# A nanobody against phosphinothricin acetyltransferase

A methionine at the very beginning of the chain marks this site on our target, phosphinothricin acetyltransferase from Actinomycetes. Flexible and nonpolar, it leads into a short strand beside a helical surface.

The target sequence: MNIRPATTDDAAACARIYAPYVTDTLVSFETEPPTAEEMASRIESSLAEHAWLVLETECETGPEVVGYAYATQHRTRAAYRWACDVSIYLDQERRGKGAGKALYAALFPILKERGYRRALAGIALPNEASIGIHRSFGFTDVGTYKNIGWKFDAWHDVAWMQLDL

The starting nanobody: EVQLLESGGGEVQPGGSLRLSCAASGFTLRNYVNSWYRQAPGKQREWVSTILPYNVIDYAESVKGRFTISRDNAKNTLYLQMSSLRAEDTAVYYCATASPEYYNVYNSSNYYWGQGTLVTVKP

Folding the sequences together gives this model.
């Protein structure tokens, strides 16, 4: 198992991992999966100010990307400069113990080194697995937006959690 | 200068215990991937255990339940508590460290390495 910084060459793998979360779940509030080109642009933007890490596993054909974690801007107004939003996605066949924790354990020190002080996670409910992993890193509850997202012909809540970096 | 210095190796009877130490200088262990590896005579170096930031810990299956990795941030020292030792645990034990974005149990080319400490479990 290997963690490294992403490059835009990882865009196709990240898009492949992300797509079923978009089409089949509430984990992502997007409704159309991004293309590899759109994902490459997102990777490039995150690397410029934040961080994007990929998790690889060894396969017969060489290393294969099976997960990623990244940070993005929290909000655009200048006072938010040192806060960021964080996200993690694992290949659904690779949700084994410890993979997501390893990605976050690697991501947070990098964000701290770059000067970030707060990490925020927005979690569409229900999602006890995601809440559990965030709590295990010391995230605390901020609040819940009620009926904030529309997907699958229904309204959904988003819980927000925060970590001091 | 980054340095890792292992100690605590020696001879022990089967079923015995040892604690290995790895003193780090030139950097702070807390924010790095800290690992133990071992190499038995005639074998390839193999991964034993890793502790990441936020105390995320993993073990090789062969040592799970018998070995405990820990880190003392005040002393900047990594430990491996070994118990229920077996003849097959005989090896030179190395500590190794890397930036967290280069965590790879199978390819450690970006790691800094100690010189190793010999553990011998008598047959």
């Amino acid at each position: 198992m290997n963690i490294r910084p992403a490059t835009t060459d990882d865009a196709a793998a990240c898009a492949r991992i992300y797509a079923p979360y978009v089409t089949d779940t509430l984990v992502s509030f997007e409704t159309e999966p991004p293309t590899a080109e759109e994902m490459a642009s997102r990777i490039e933007s995150s690397l410029a100010e934040h961080a994007w890490l990929v998790l690889e596993t060894e396969c017969e054909t060489g290393p294969e990307v099976v997960g990623y974690a990244y940070a993005t801007q929290h909000r655009t107004r200048a006072a938010y400069r040192w806060a960021c939003d964080v996200s993690i996605y694992l290949d659904q066949e690779r949700r084994g113990k410890g993979a997501g924790k390893a990605l976050y354990a690697a991501l947070f020190p990098i964000l701290k080194e770059r000067g970030y002080r707060r990490a925020l996670a927005g979690i569409a409910l229900p999602n006890e697995a995601s809440i559990g992993i965030h709590r295990s890193f010391g995230f605390t509850d901020v609040g819940t937006y009620k009926n904030i997202g529309w997907k699958f012909d229904a309204w959904h809540d988003v819980a927000w959690m925060q970590l001091d970096l | 200068e980054v340095q890792l210095l292992e100690s605590g190796g020696g001879e022990v009877q089967p079923g015995g215990s040892l604690r290995l130490s790895c003193a780090a200088s030139g950097f702070t262990l807390r924010n790095y991937v800290n690992s133990w590896y071992r190499q038995a005579p005639g074998k390839q170096r193999e991964w034993v255990s890793t502790i990441l930031p936020y105390n995320v810990i993993d073990y090789a299956e062969s040592v799970k339940g018998r070995f405990t990795i820990s880190r003392d941030n005040a002393k900047n020292t990594l430990y491996l508590q070994m118990s229920s030792l077996r003849a097959e645990d005989t090896a030179v034990y190395y500590c190794a460290t890397a930036s967290p974005e280069y965590y790879n149990v199978y390819n450690s080319s970006n790691y800094y390495w100690g010189q190793g400490t010999l553990v011998t479990v008598k047959p």

All structures and outcomes here are computed rather than measured, with a model's interface score judging each change. Numbering runs sequentially along each chain, without an antibody scheme. Residues belong to the binder unless marked as the target's.

At the start, CDR2 lies on the helices: Leu52 meets target Ala102 and Ala105, Pro53 meets target Pro109, and Tyr54 and Val56 share target Phe137. CDR3 follows the target's first residues, with the backbones of Glu101, Tyr103 and Val105 hydrogen-bonded to those of target Arg4, Ile3 and Met1. Each design is built on and compared with the best so far, called the reference.

## The helical face and the N-terminal strand

What happens with tryptophan in place of Tyr54, tyrosine in place of Val56, arginine in place of Glu101 and phenylalanine in place of Tyr106?

Prediction: The design is inferior by the score, and the starting nanobody remains the reference. The model cannot place it reliably, so its contacts are unknown. Larger side chains may crowd target Phe137, or the charge reversal may disturb CDR3 near target Pro5 and Ile110. Tyr106 only grazes the target to begin with.

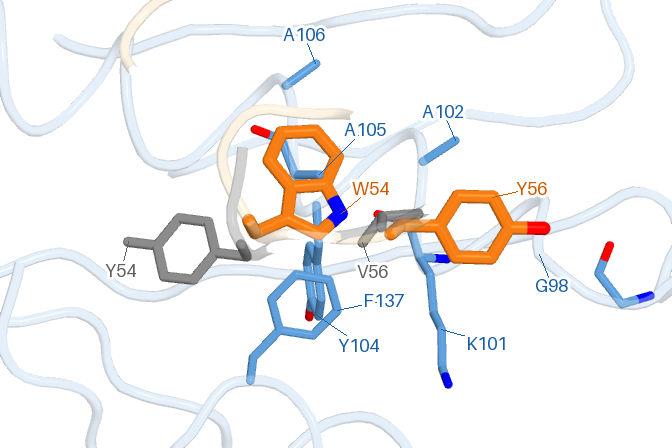
Tryptophan in place of Tyr54 and tyrosine in place of Val56 are overlaid on the reference pose, old side chains gray and new ones orange, with target residues including Lys101, Ala105 and Phe137 in blue. The close-ups each come from a single predicted structure, whose polar contacts are dashed; only those that persist from model to model count as bonds in the text.

How about aspartate in place of Asn31, in CDR1, with phenylalanine in place of Tyr103?

Prediction: This one is superior by the score and becomes the reference. Asp31 rests against target Pro109, which asparagine only brushes. Phe103 keeps the packing and backbone hydrogen bond with target Ile3 and adds target Met1. A ring without a hydroxyl plausibly suits these nonpolar neighbours, though either mutation could supply the gain.

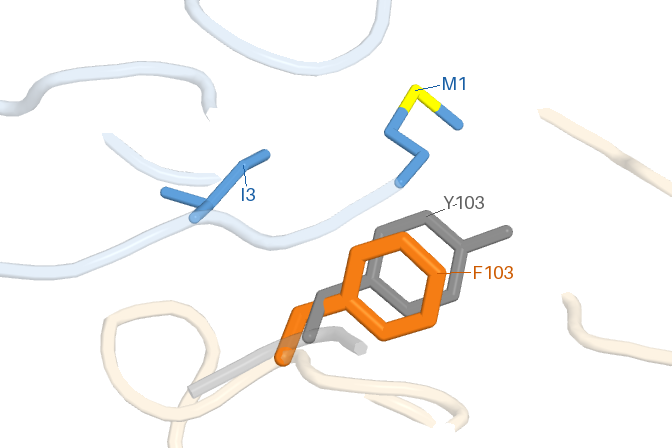
Phenylalanine in place of Tyr103 is shown with target Met1 and Ile3.

What follows from arginine in place of Tyr32, asparagine in place of Tyr102, isoleucine in place of Val105 and proline in place of Ser108?

Prediction: By the score it is far superior, and all four mutations carry forward. Val105 has only a glancing contact in the outgoing reference, whereas Ile105 lies against target Met1 and restores the backbone hydrogen bond to it. Position 102 skims the strand before and after, and positions 32 and 108 have no lasting contact. Ile105 is the visible gain, but the others may help shape the loops.

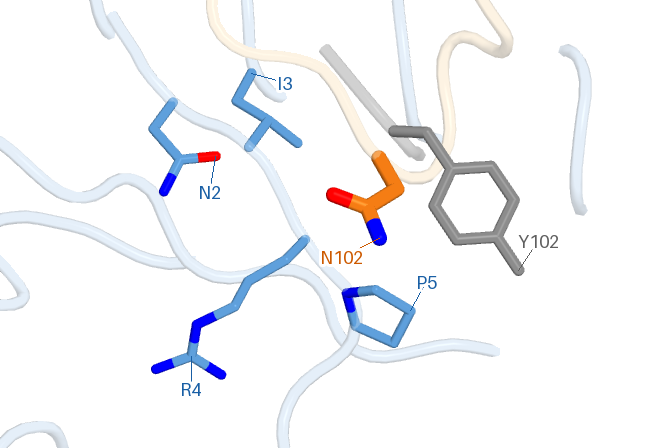
Asparagine in place of Tyr102 appears beside target Asn2, Ile3, Arg4 and Pro5.

What of methionine in place of Asp31, glutamate in place of both Leu52 and Asn102, and lysine in place of Phe103?

Prediction: The result is far inferior by the score. No dependable pose emerges. In the reference, Asp31 meets target Pro109, Leu52 covers two target alanines and Phe103 touches target Met1 and Ile3. Charges at 52 and 103 would probably shed water with no partner to compensate, although neither is tested alone.

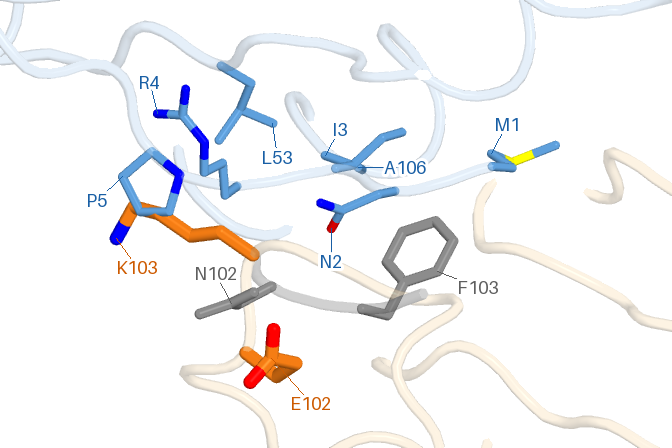
Lysine in place of Phe103 and glutamate in place of Asn102 are overlaid on the reference pose near target Met1 through Pro5.

Suppose we put phenylalanine in place of both Leu52 and Tyr54, leucine in place of Phe103 and arginine in place of Tyr106?

Prediction: That design is inferior by the score, by a wide margin. Its placement is uncertain, so we can only infer causes. A ring may fit poorly where Leu52 meets target Ala102 and Ala105, and leucine may cover target Met1 and Ile3 less well than Phe103 does.

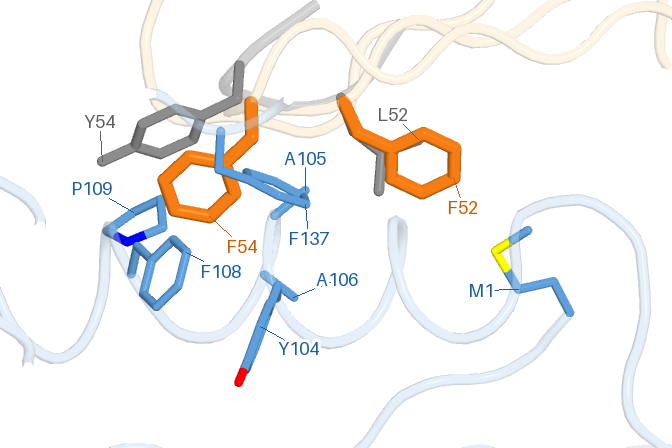
Phenylalanines in place of Tyr54 and Leu52 are laid onto the reference pose by target Ala105, Phe108 and Phe137.

How does a design fare with phenylalanine in place of Leu52, methionine in place of Val56, valine in place of Glu101 and glutamine in place of Tyr106?

Prediction: It is greatly inferior by the score. The model finds no convincing arrangement. Leu52 and Val56 both touch target Ala105 in the reference, so enlarging them together may push CDR2 off the helix. Glu101's contacts with target Pro5 and Ile110 are also at stake.

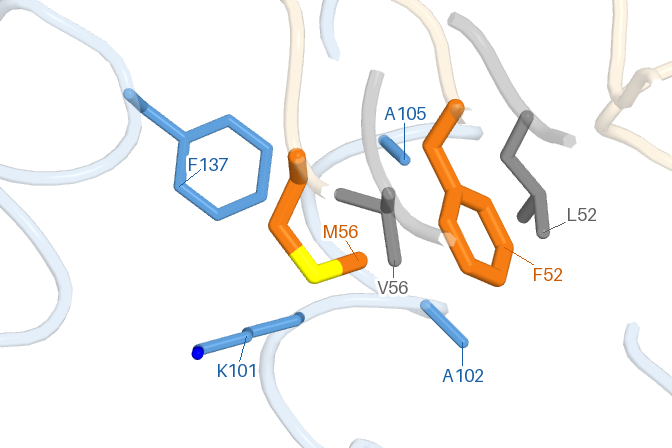
Methionine in place of Val56 and phenylalanine in place of Leu52 are shown with target Lys101, Ala102, Ala105 and Phe137.

And tyrosine in place of Leu52, with arginine in place of Tyr54?

Prediction: By the score, the pair is far inferior. There is no trustworthy pose to inspect. Tyrosine brings bulk and a hydroxyl to the target's alanines, while arginine replaces the ring lying against target Phe108 and Phe137 with a flexible, charged chain. Either could spoil the fit.

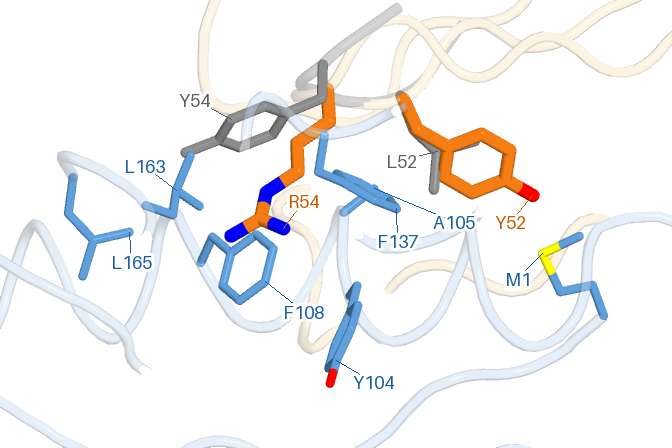
Arginine in place of Tyr54 and tyrosine in place of Leu52 are overlaid on the reference pose near target Ala105, Phe108 and Phe137.

## CDR3 and the neighbouring helices

What do you expect from tyrosine in place of Phe103 and glutamine in place of Asn104?

Prediction: This design is far inferior by the score. In the reference, these residues lie along target Met1, Asn2 and Ile3; with an added hydroxyl and methylene, the pose becomes uncertain. The starting nanobody accommodates Tyr103, which casts suspicion on the longer amide at 104, but the surrounding loop has since changed.

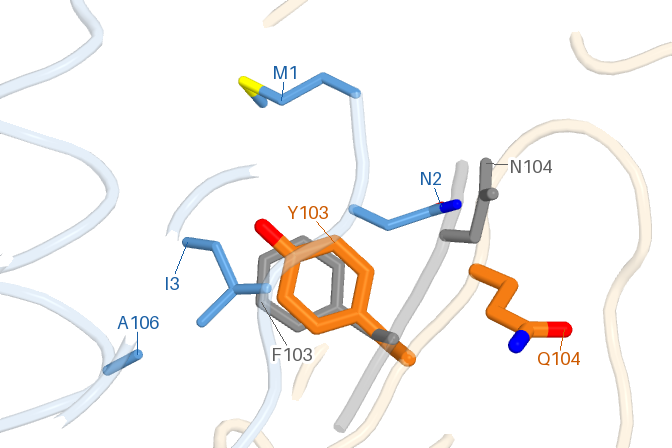
Tyrosine in place of Phe103 and glutamine in place of Asn104 appear with target Met1, Asn2 and Ile3.

What does tyrosine in place of Glu101 do?

Prediction: It is inferior by the score. Tyr101 keeps target Ile110 and reaches target Leu53, but gives up target Pro5. The new nonpolar contact apparently does not repay what glutamate provides.

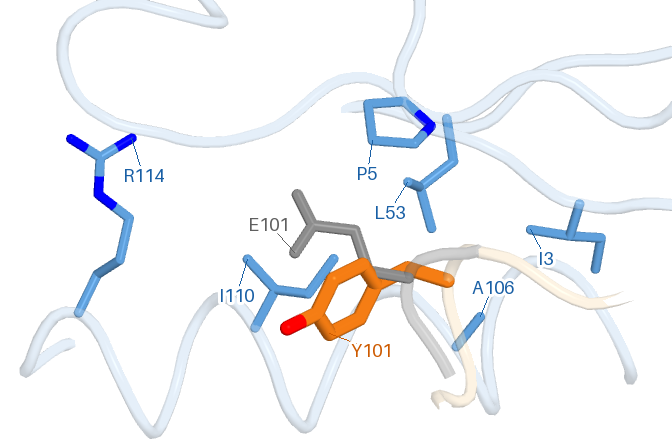
Tyrosine in place of Glu101 is drawn with target Pro5, Leu53 and Ile110.

What if tyrosine in place of Glu101 comes with leucine in place of Ile105?

Prediction: The combination is also inferior to the reference by the score. Tyr101 retains only target Ile110. Leu105 preserves the backbone hydrogen bond to target Met1 but loses the packing, suggesting that side-chain branching affects the fit.

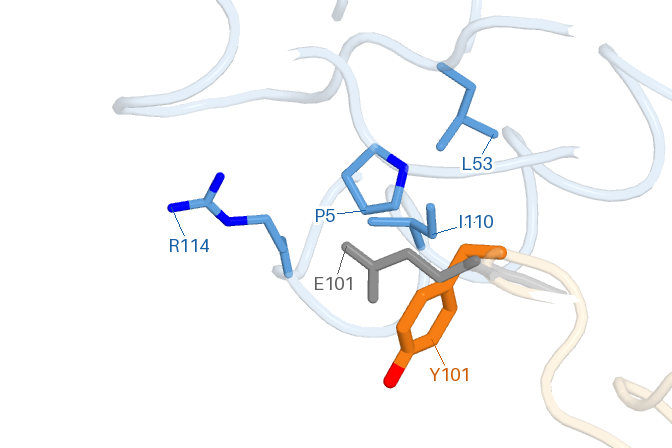
Tyrosine in place of Glu101 is shown among target Pro5, Leu53, Ile110 and Arg114.

Where does arginine in place of Tyr54, with methionine in place of Ile105, leave us?

Prediction: It leaves us with a design far inferior by the score. Neither the contacts with target Phe108 and Phe137 nor those with target Met1 can be confirmed, as the pose is unreliable. Both designs bearing Arg54 behave this way, hinting that the ring matters, though neither isolates it.

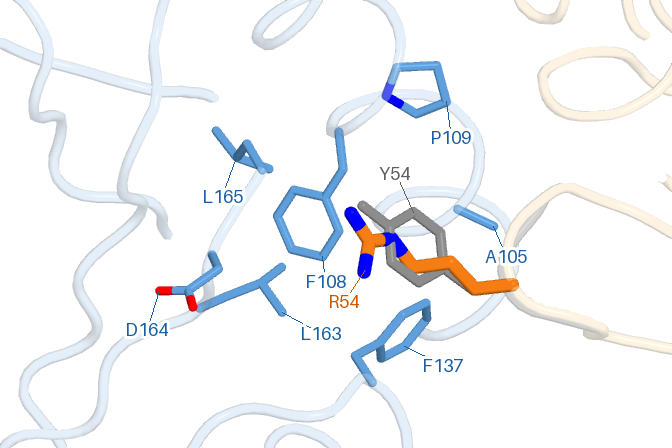
Arginine in place of Tyr54 is laid onto the reference pose beside target Phe108, Pro109 and Phe137.

How about alanine in place of Val56 and isoleucine in place of Pro100?

Prediction: The score rates it far inferior. The model settles on no clear pose. Alanine probably fills less of Val56's space among target Lys101, Ala105 and Phe137, while isoleucine removes a rigid ring that sits against target Ala106 and Pro109.

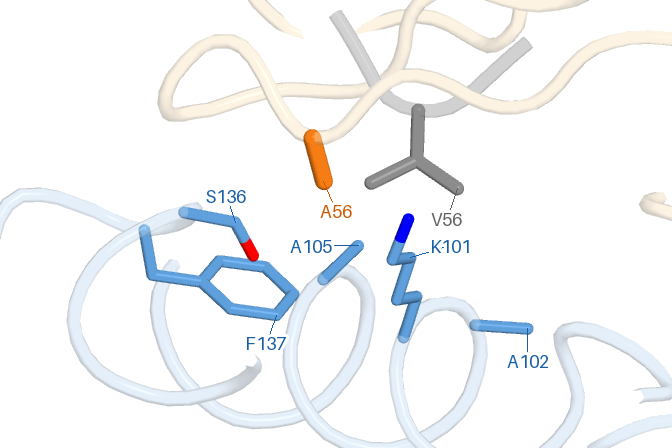
Alanine in place of Val56 appears with target Lys101, Ala105 and Phe137.

## The rim and centre of the site

What comes of phenylalanine in place of Asp58, in CDR2?

Prediction: The design is superior by the score and is our new reference. Asp58 has no persistent contact, whereas Phe58 lies against target Met1, Gly98 and Ala102. Glycine and alanine leave room for a broad ring, and methionine is a good aromatic partner. This single mutation probably helps by extending the nonpolar interface.

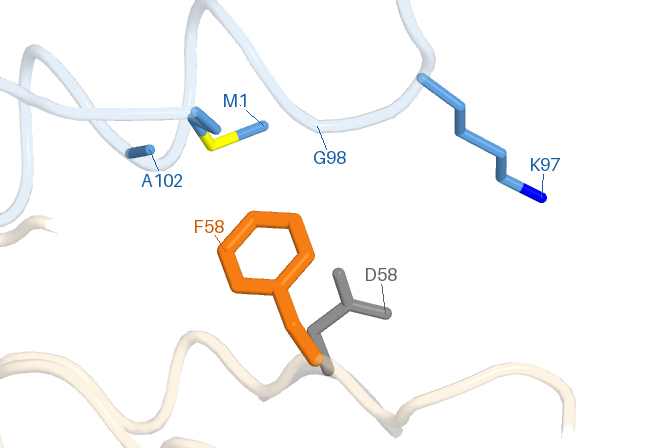
Phenylalanine in place of Asp58 is shown with target Met1, Lys97, Gly98 and Ala102.

What about asparagine in place of Asp31 and valine in place of Asn104?

Prediction: Together they are far inferior by the score. Asp31 meets target Pro109 and Asn104 meets target Asn2 in the reference, but this design cannot be placed with confidence. Since the starting nanobody tolerates Asn31, losing the small polar side chain at 104 is a plausible, unproven cause.

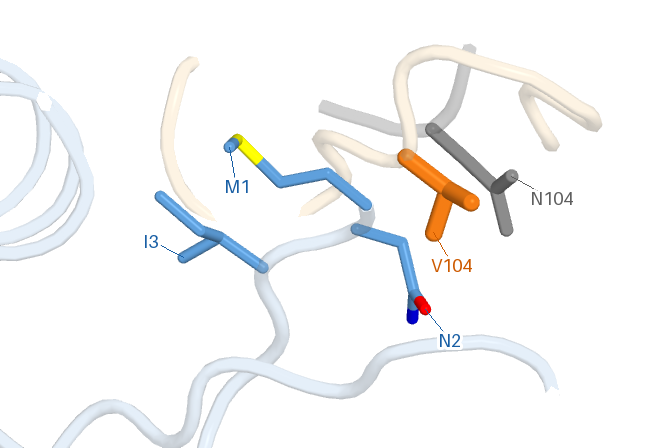
Valine in place of Asn104 is overlaid on the reference pose by target Met1, Asn2 and Ile3.

How does asparagine in place of Leu52 compare?

Prediction: This mutation alone is far inferior by the score. It leaves no reliable pose. Asparagine is close to leucine in size, but the methyl groups of target Ala102 and Ala105 offer its amide no hydrogen bonds. Alongside the charged and aromatic replacements, this suggests that position 52 needs both nonpolar character and a leucine-like shape.

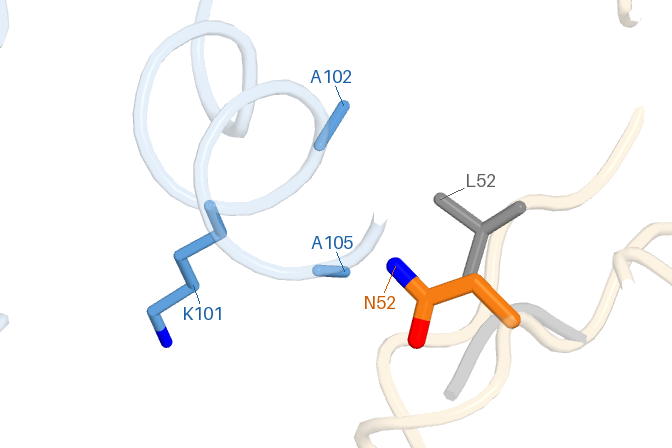
Asparagine in place of Leu52 is laid onto the reference pose near target Lys101, Ala102 and Ala105.

What happens with alanine in place of Pro100 and threonine in place of Phe103?

Prediction: By the score, it is greatly inferior. Ala100 keeps target Ala106 but loses target Pro109. Thr103 holds the backbone hydrogen bond to target Ile3, yet the packing against target Met1 and Ile3 is gone. Tyr106 now leans on target Met1, apparently too little to make up for the smaller side chains.

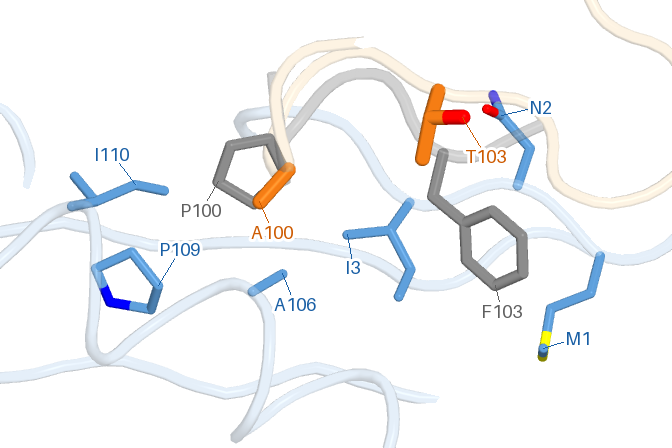
Threonine in place of Phe103 and alanine in place of Pro100 appear with target Met1, Ile3, Ala106 and Pro109.

And what of isoleucine in place of Pro100 by itself?

Prediction: It is inferior by the score, so the reference stands. Ile100 keeps target Ala106 and trades target Pro109 for target Ile110. With both smaller and larger replacements losing that contact, proline's shape or rigidity may be what counts. The steeper fall when Ala56 accompanies Ile100 hints that Val56 matters too, although that design lacks Phe58.

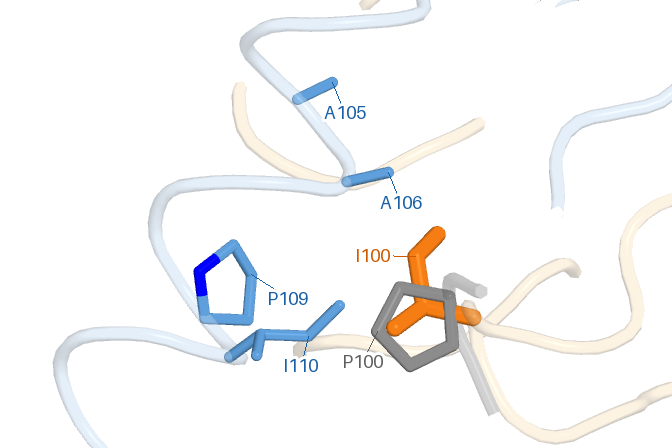
Isoleucine in place of Pro100 is drawn with target Ala105, Ala106, Pro109 and Ile110.

## The whole interface

The best design carries Asp31, Arg32, Phe58, Asn102, Phe103, Ile105 and Pro108. It is far superior to the start by the score, and its interface is predicted with confidence.

Its sequence: EVQLLESGGGEVQPGGSLRLSCAASGFTLRDRVNSWYRQAPGKQREWVSTILPYNVIFYAESVKGRFTISRDNAKNTLYLQMSSLRAEDTAVYYCATASPENFNIYNPSNYYWGQGTLVTVKP

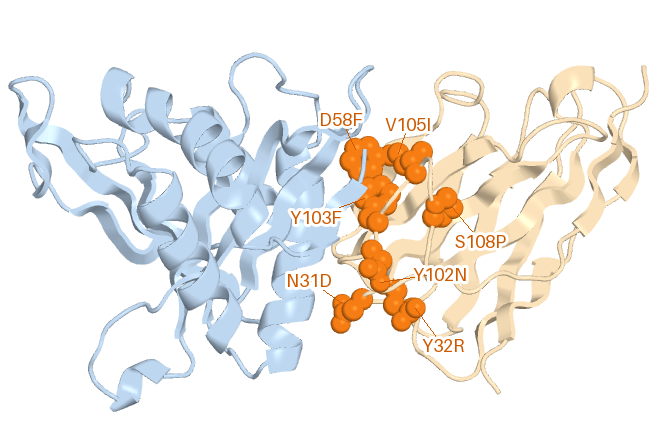
The final complex shows the target in pale blue and the binder in pale orange, with side chains that differ from the start as orange spheres.

So what does this target want? On its helices, the predictions favor closely fitted, largely nonpolar side chains: leucine at 52 over the alanines, tyrosine at 54 and valine at 56 around target Phe137, and prolines at 53 and 100 against target Pro109. Phenylalanine at 58, the only gain traced to a single mutation, extends this surface to target Met1. Asp31 touches the rim, where Arg30 sits near the like charge of target Lys112, a possible repulsion left untested.

Along the strand, the predictions favor backbone hydrogen bonds from phenylalanine at 103 and isoleucine at 105, with the ring covering target Met1 and Ile3 and asparagine at 104 between them, though this rests on combined mutations. At 101 they prefer glutamate to tyrosine. They argue against a polar residue at 52 or replacing Pro100 and, less certainly, against extra bulk at 52 or 56, charge at 54 or 103, and shrinking 56 or 103.